Engineer: The site on the curli assembly protein CsgC is a stretch of exposed strands, mixing arginines and small polar residues with a few hydrophobic side chains. How does a small binder satisfy backbone, charges and greasy patches all at once?

The target sequence is: MYTMVLLAALSNQIVFDAQQQGSVWTVVPQVLLAQDCECQIQVEAVRKGSSGNSNTRQRSQAHIKGNAPFQVSRLAINVEPGDDLIIKVSVSDGKTVNLTQQWSPPGTL

The starting 64-residue minibinder is: MKIELDDDDFVIVTFDGNKATISYDKSKGELIIKFSDGSEIVIPAKLLSKKDDKIRKKVEEDEQ

A model of the two together, with the target as the first chain:
């Protein structure tokens, strides 16, 4: 039928390590690939809120070692009630690696 | 505001009502973006490819 093995066996993924302290969410996107990659990484953080709006876009070339978590950046973002935050990460080598994932704080509506 | 790094790498920050400053920590090799609301984004040098001190740019007037 379907298989959780498909996700675990492939190992290519983007995982967000996120923790909250007060109104600040500290988010560390991590890239895990099954093999070495000379990849382009894009990170976009969009925040809309009462203290102001911001959009940060980063594009970087990176050598990502296979089978080891690669930390893309560390984002410590102040999120008040009613604020929106979306962090999107893309990883691509123009060939077989093409991953996109996004993260938002739980309960952001 | 736009900070272009050499090659294909860049960081673009746009903001409204918030203020951003960019600095480079040479001892850690990290690009640091701080916002007036206390938010912070840290980008390691390994993501900046072979960048050196070229990314040290004047970001805002309120720098020190």
């Amino acid at each position: 039928m379907y298989t959780m093995v498909l996700l675990a066996a492939l190992s290519n993924q983007i995982v967000f390590d996120a923790q909250q302290q007060g109104s600040v969410w500290t988010v560390v996107p991590q890239v895990l690939l099954a093999q070495d990659c000379e990849c382009q990484i894009q990170v976009e953080a969009v925040r809309k809120g009462s203290s102001g709006n911001s959009n940060t876009r980063q594009r970087s070339q990176a050598h990502i070692k296979g089978n080891a978590p690669f930390q893309v950046s560390r984002l410590a973002i102040n999120v008040e009630p009613g604020d929106d935050l979306i962090i999107k990460v893309s990883v691509s080598d123009g060939k077989t690696v093409n991953l996109t994932q996004q993260w938002s704080p739980p309960g952001t509506l | 505001m736009k900070i272009e790094l050499d090659d294909d790498d860049f960081v673009i920050v746009t903001f409204d009502g918030n203020k951003a400053t960019i600095s480079y920590d040479k001892s850690k090799g990290e690009l640091i973006i701080k916002f007036s609301d206390g938010s912070e984004i840290v980008i390691p040098a390994k993501l900046l490819s072979k960048k050196d001190d070229k990314i040290r740019k004047k970001v805002e007037e309120d720098e020190q």

Analyst: It starts by pairing backbones. Binder strand 2 runs along target N53 to R59, and binder strand 5 along target R74 to A76, while side chains fill in around them. All structures and binding effects here are computed, not measured.

Engineer: Is V42Y+S49L predicted to strengthen binding to the target?

Analyst: No, predicted binding stays about the same, so the starting design remains the current lead. On strand 5, tyrosine keeps valine's backbone hydrogen bond and packing with target R74, and the larger ring brings no new partner. Binder loop position 49 has no lasting target contact with either side chain.

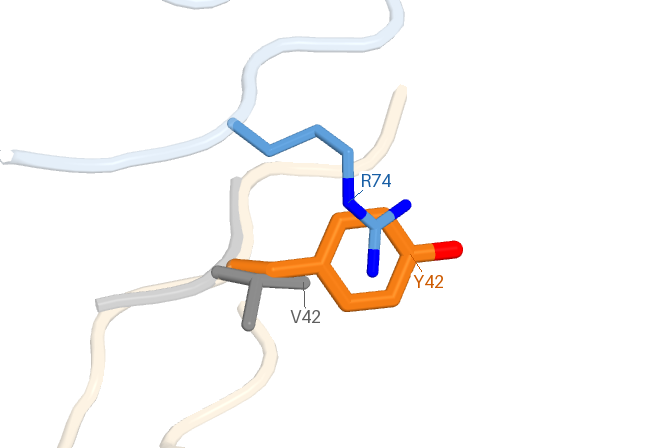
V42Y beside target R74, with the old side chain gray, the new one orange and target residues blue. These views use one predicted model apiece and draw its polar contacts as dashes; the text counts only contacts that most of the models share.

Engineer: Does D16K leave predicted binding unchanged?

Analyst: Yes, essentially unchanged, and the edit is not kept. This strand 2 residue bonds to target N53 through its backbone as either aspartate or lysine, which probably explains why reversing the charge matters so little.

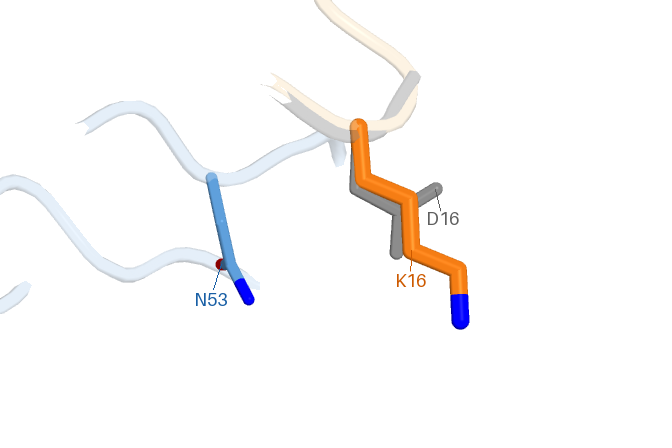
D16K beside target N53.

Engineer: Where does S49A stand relative to the current lead?

Analyst: Level with it in predicted binding, so the lead stays. Alanine, like serine and leucine in this loop position, forms no persistent contact with the target.

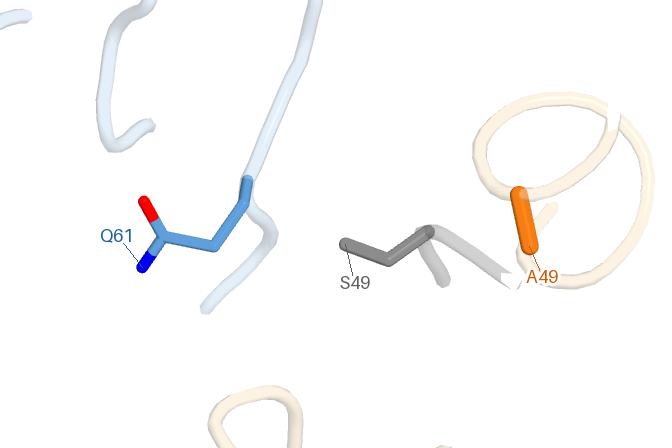
S49A with target Q61.

Engineer: Does D7G+D9N confer improved recognition in the predictions?

Analyst: Yes, predicted recognition improves, and this becomes the current lead. Binder loop position 7 stays off the target. On strand 2, D9 packs on target S60 and bonds to the Q61 backbone, whereas N9 loses that bond and lies against both R59 and S60. Binder L47 also gains a backbone hydrogen bond with target Q61. Glycine's flexibility may help the strand settle, but the two edits cannot be credited separately.

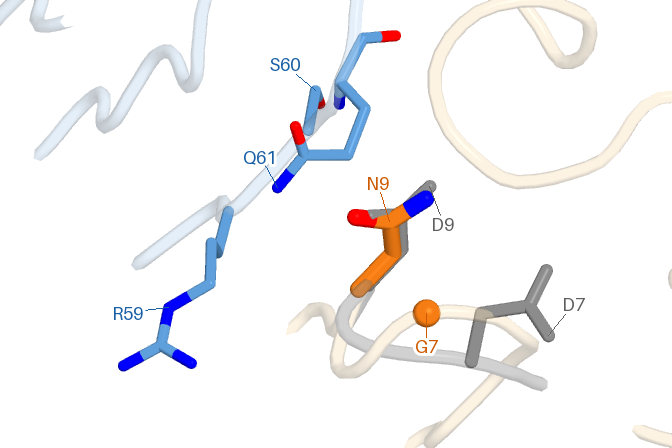
D7G+D9N with target R59, S60 and Q61.

Engineer: I'm deciding whether to order F10K. Is it expected to bind better or worse than the current lead?

Analyst: Neither, it is predicted to be about the same and is not adopted. Binder F10, on strand 2, rests against target R57 and R59. Lysine loses the R57 contact and puts a positive charge near R59, but retains the packing and backbone bond there. That preserved pairing may be why the like charge is tolerated.

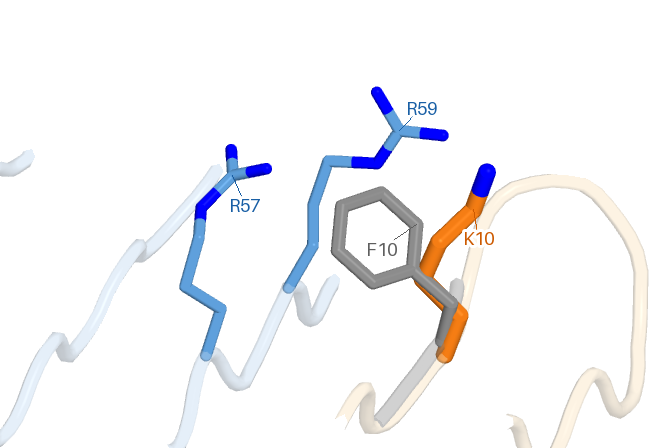
F10K beside target R57 and R59.

Engineer: Explain briefly how I33N+F35D+E40D changes predicted binding.

Analyst: It erodes predicted binding severely, and the edits are dropped. The design has no reliable docked arrangement, so only the old contacts can be read. On binder strand 4, I33 grazes target T56 and F35 packs on target S54, while binder E40 on strand 5 pairs with the target A76 backbone. Making two hydrophobic residues polar could disrupt the interface or the binder's fold, though no single edit can be blamed.

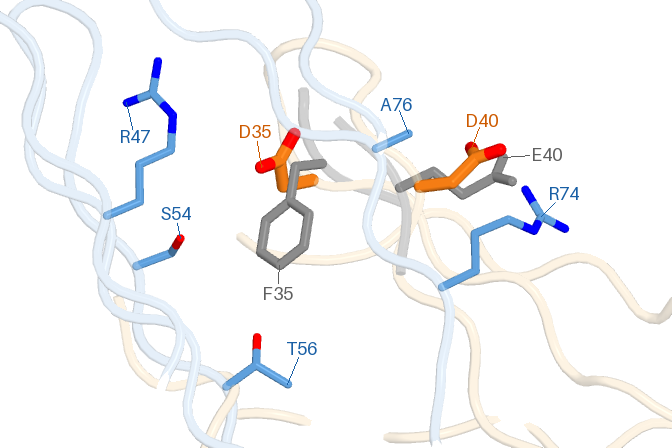
E40D and F35D laid onto the earlier design's pose, with target R47, S54, T56, R74 and A76.

Engineer: Should we expect N18L to strengthen binding?

Analyst: Yes, it strengthens predicted binding and gives us a new lead. In the loop after binder strand 2, asparagine touches only target G52, while leucine spreads across S51, G52 and N53. Glycine leaves the target backbone exposed, and a nonpolar side chain can plausibly cover that surface without needing hydrogen-bond partners of its own.

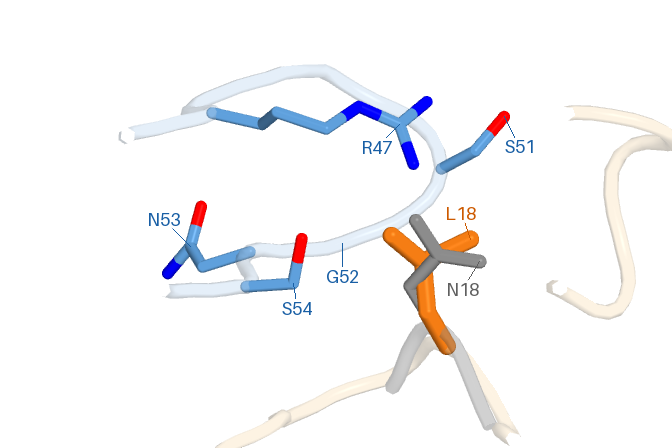
N18L with target R47 and S51 through S54.

Engineer: Is modelled binding unchanged by S39M?

Analyst: No, modelled binding goes down, so serine stays. At the start of binder strand 5, S39 packs on target I77 and hydrogen-bonds to target R47 and the N78 backbone. Methionine packs on R47 and I77 but makes neither bond. A new salt bridge from binder E30 to target R74 does not make up the difference, which suggests that the small hydroxyl matters.

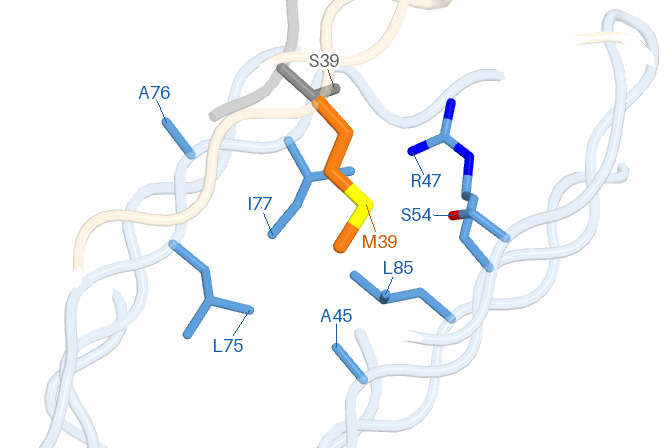
S39M among target residues including R47, A76 and I77.

Engineer: Where does F10T+D37F+L47H stand against the current lead?

Analyst: Far behind in predicted binding, and it is set aside. No dependable bound structure emerges. In the lead, binder F10 lies on target R57 and R59, binder loop residue D37 forms a salt bridge with target R47, and binder loop residue L47 packs on target F70 and V72. Phenylalanine cannot form that bridge, and histidine is more polar than leucine. Either could hurt, but the three edits are not separated.

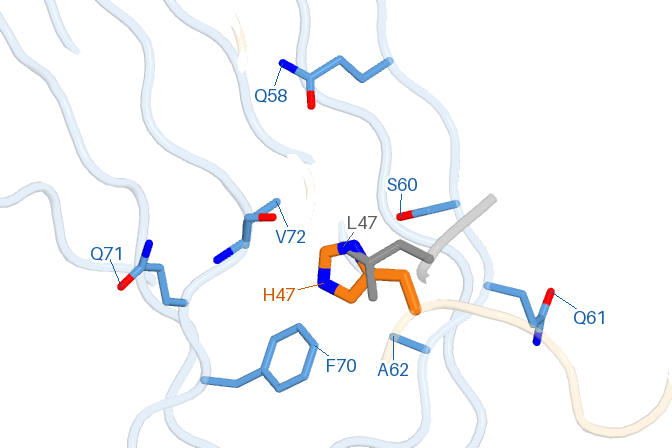
L47H among target residues including Q61, F70 and V72.

Engineer: Is S39V+L47Q predicted to improve recognition?

Analyst: No, predicted recognition worsens greatly, and the lead stands. Like methionine, binder V39 packs on target R47 and I77 without serine's hydrogen bonds. Binder Q47 loses leucine's packing on target F70 and V72 and its backbone bond to Q61, which it now only brushes. Binder I41 also comes off target I77. The design seems to trade away both a polar anchor and a hydrophobic one, in unknown proportions.

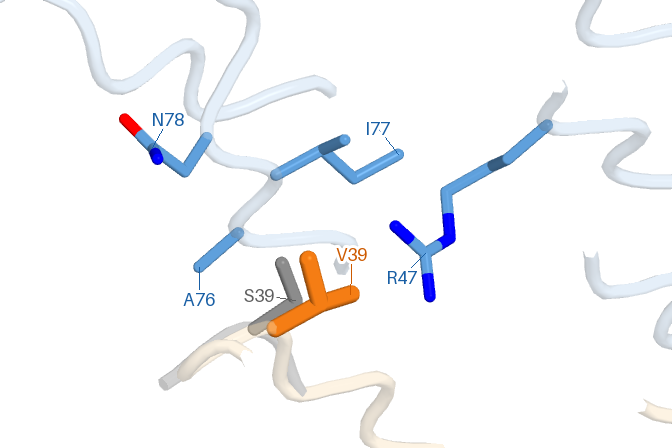
S39V with target R47, A76, I77 and N78.

Engineer: Suppose I order L5F. Should it bind better or worse than the current lead?

Analyst: Better; predicted binding improves, and it takes over as the lead. Neither leucine nor phenylalanine at this strand 1 position keeps contact with the target, so the contacts don't explain the gain. An effect on the binder's own packing is possible.

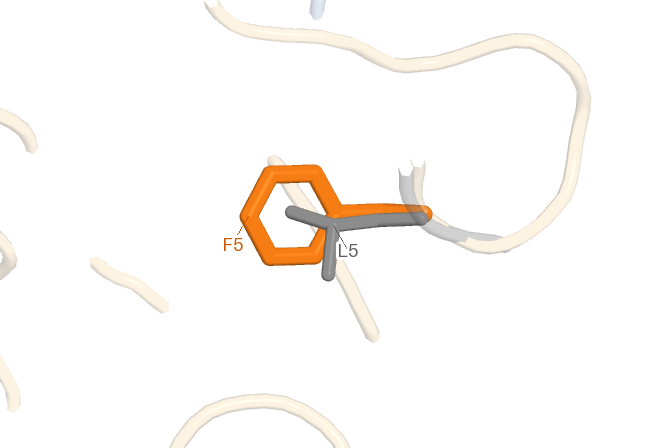
L5F, with no target residue close enough to be drawn.

Engineer: What does L18Q+D37G do to predicted binding?

Analyst: It erodes predicted binding, and neither edit is kept. Binder Q18 touches only target G52, as asparagine did, giving up S51 and N53. Binder G37 makes a backbone hydrogen bond to target N78 but loses the salt bridge to target R47, and binder S39 lets go of that arginine too. Both the reduced coverage and the lost charge pairing could contribute.

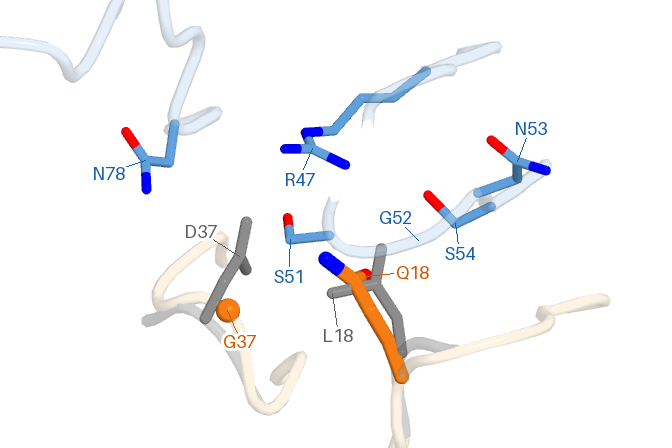
L18Q+D37G with target R47, S51 through S54 and N78.

Engineer: Does F10E strengthen binding in the predictions?

Analyst: No, predicted binding stays about the same, and the lead is unchanged. Glutamate keeps the backbone bond and packing with target R59 and adds a salt bridge to it, as does binder D8. However, the ring's contact with target R57 goes, along with binder N9's packing on target R59 and S60. Gains and losses may cancel. With phenylalanine, lysine and glutamate all level, charge here does not look decisive by itself.

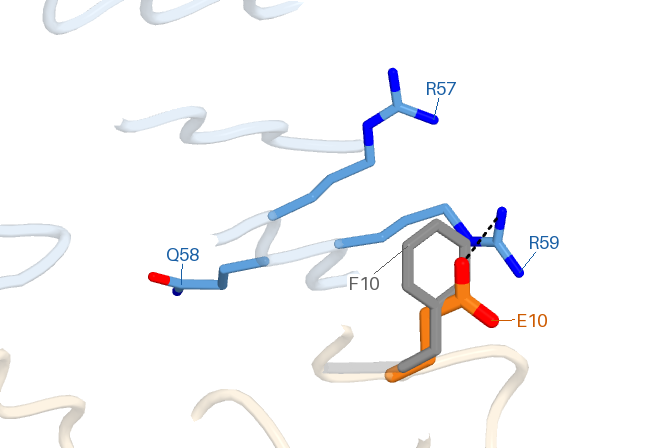
F10E beside target R57, Q58 and R59.

Engineer: Does F10E+K54E leave predicted binding unchanged?

Analyst: No, predicted binding goes up, and both edits enter the lead. Binder E10 and D8 again form salt bridges with target R59, and D8 now also hydrogen-bonds to target Q61. Binder position 54 lies in the helix, with no steady contact before or after. Since F10E alone is level, adding K54E makes the difference, at least in this pairing. A more negative binder may suit the target's arginines, but that is an inference.

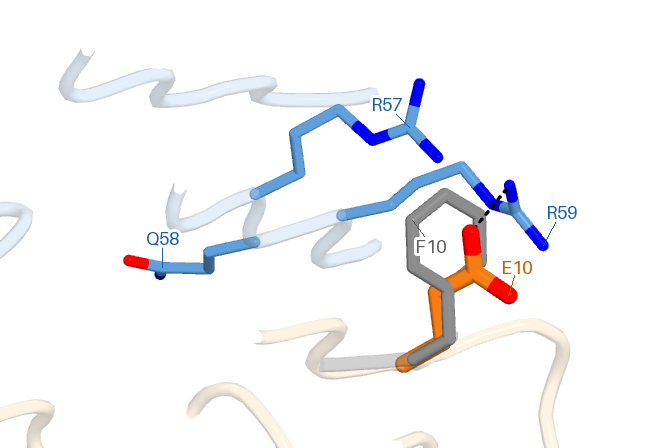
F10E, from the F10E+K54E design, beside target R57, Q58 and R59.

Engineer: Where does K46E stand relative to the current lead?

Analyst: Level in predicted binding, so it is not taken up here. This binder loop position does not engage the target with either charge. Extra negative charge apparently does not help just anywhere.

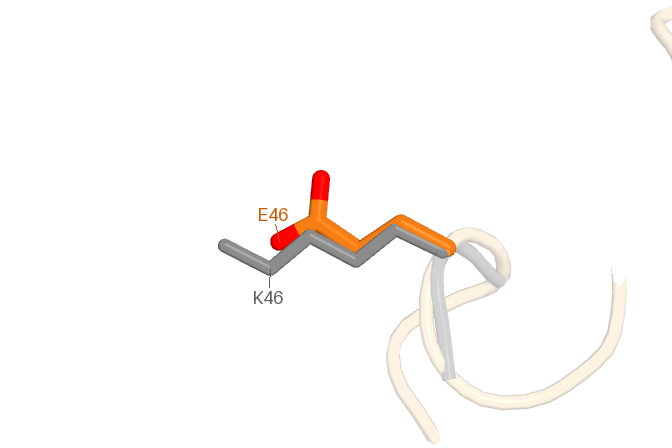
K46E, with no target residue near enough to be shown.

Engineer: Does L18F+I43T confer better modelled recognition?

Analyst: No, modelled recognition worsens sharply, and the lead holds. Binder F18 keeps leucine's contacts and also reaches target R47. On strand 5, binder T43 still packs on target Q58 as isoleucine does, and adds hydrogen bonds to Q58 and S73. Yet binder D8 loses its salt bridge and backbone bond with target R59, plus its backbone bond with Q61. The bulkier ring or the more polar threonine may shift the fit, so new local contacts can mislead.

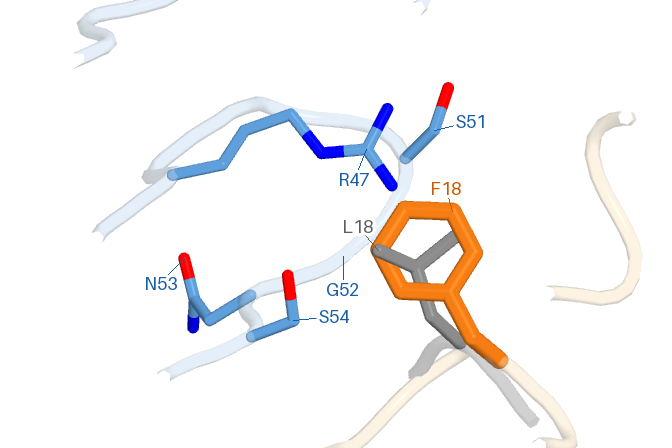
L18F with target R47 and S51 through S54.

Engineer: I'm weighing an order for T21I+K57E. Is it predicted to bind better or worse than the current lead?

Analyst: Neither, the prediction is about the same, and the edits are left out. Binder position 21 on strand 3 and position 57 in the helix make no sustained target contact, before or after.

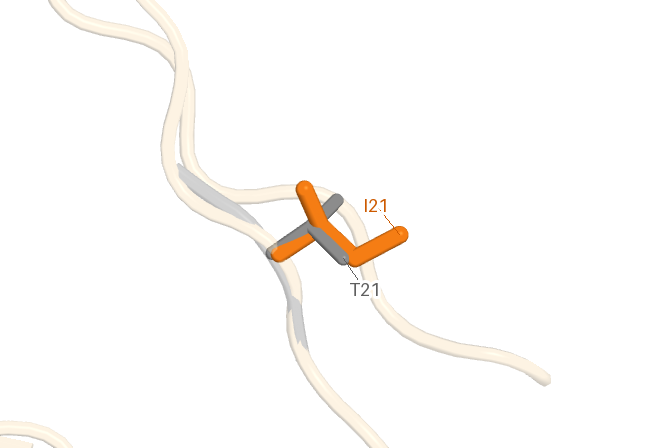
T21I, with no target residue within drawing range.

Engineer: Explain briefly how F15W+K46E+D62A changes predicted binding.

Analyst: It boosts predicted binding, and all three edits join the lead. On strand 2, tryptophan packs on target S54 as phenylalanine does. Binder L18 now reaches S54 too, and binder N9 regains target S60, though binder D8 loses its backbone bond to target Q61. Binder loop position 46 and helix position 62 stay off the target. The larger ring may fill the space over the small serine better, but although K46E alone is level, nothing isolates F15W from D62A or the combination.

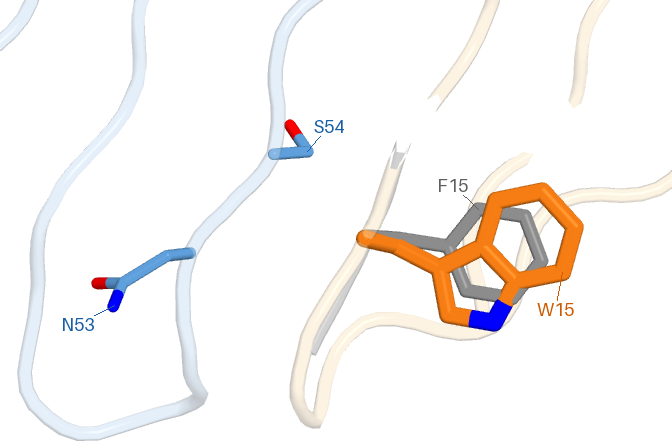
F15W beside target N53 and S54.

Engineer: Is G17D predicted to strengthen binding?

Analyst: No, predicted binding stays about the same, so glycine remains. Either residue in this binder loop only skims target S51 and G52, and the carboxylate gains no partner.

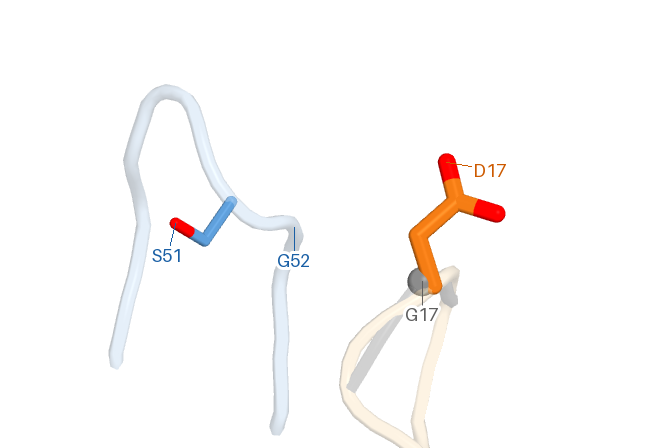
G17D beside target S51 and G52.

Engineer: Which design comes out best overall?

Analyst: The one carrying L5F+D7G+D9N+E10 in place of F10, together with F15W+N18L+K46E+K54E+D62A. It is predicted to bind far better than the start, with a confidently modelled interface.

Its sequence is: MKIEFDGDNEVIVTWDGLKATISYDKSKGELIIKFSDGSEIVIPAELLSKKDDEIRKKVEEAEQ

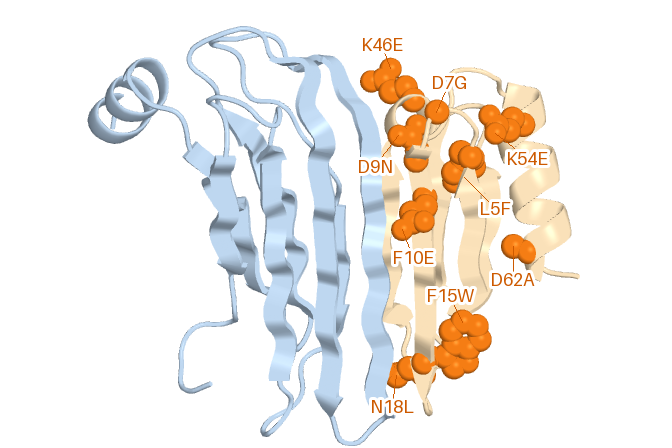
The final complex, with the target pale blue, the binder pale orange and the side chains that differ from the start as orange spheres.

Engineer: So what does this target want from a binder?

Analyst: The predictions favor backbone pairing on two fronts. Binder positions 10, 12, 14 and 16 pair with target R59, R57, N55 and N53, and binder positions 40 and 42 with target A76 and R74. Positions 10, 16 and 42 tolerate quite different side chains.

Around that pairing, the favored design places hydrophobic residues: binder L18 over target S51 to S54, aromatics at binder 15 and 35 on target S54, binder I41 on target T56, L75 and I77, binder I43 on target Q58, and binder L47 on target F70 and V72. Acids meet the arginines, with binder D8 and E10 at target R59, binder E30 at target R74 and binder D37 at target R47. Binder 39 is best left as serine, hydrogen-bonding to target R47 and N78.

The predictions disfavor swapping that serine for a nonpolar residue. They also disfavor designs that remove the acid at binder 37 or make binder 33, 35, 43 or 47 polar, though those edits appear only in combinations. Positions away from the interface are often neutral, but L5F and K54E suggest that some can still shift predicted binding.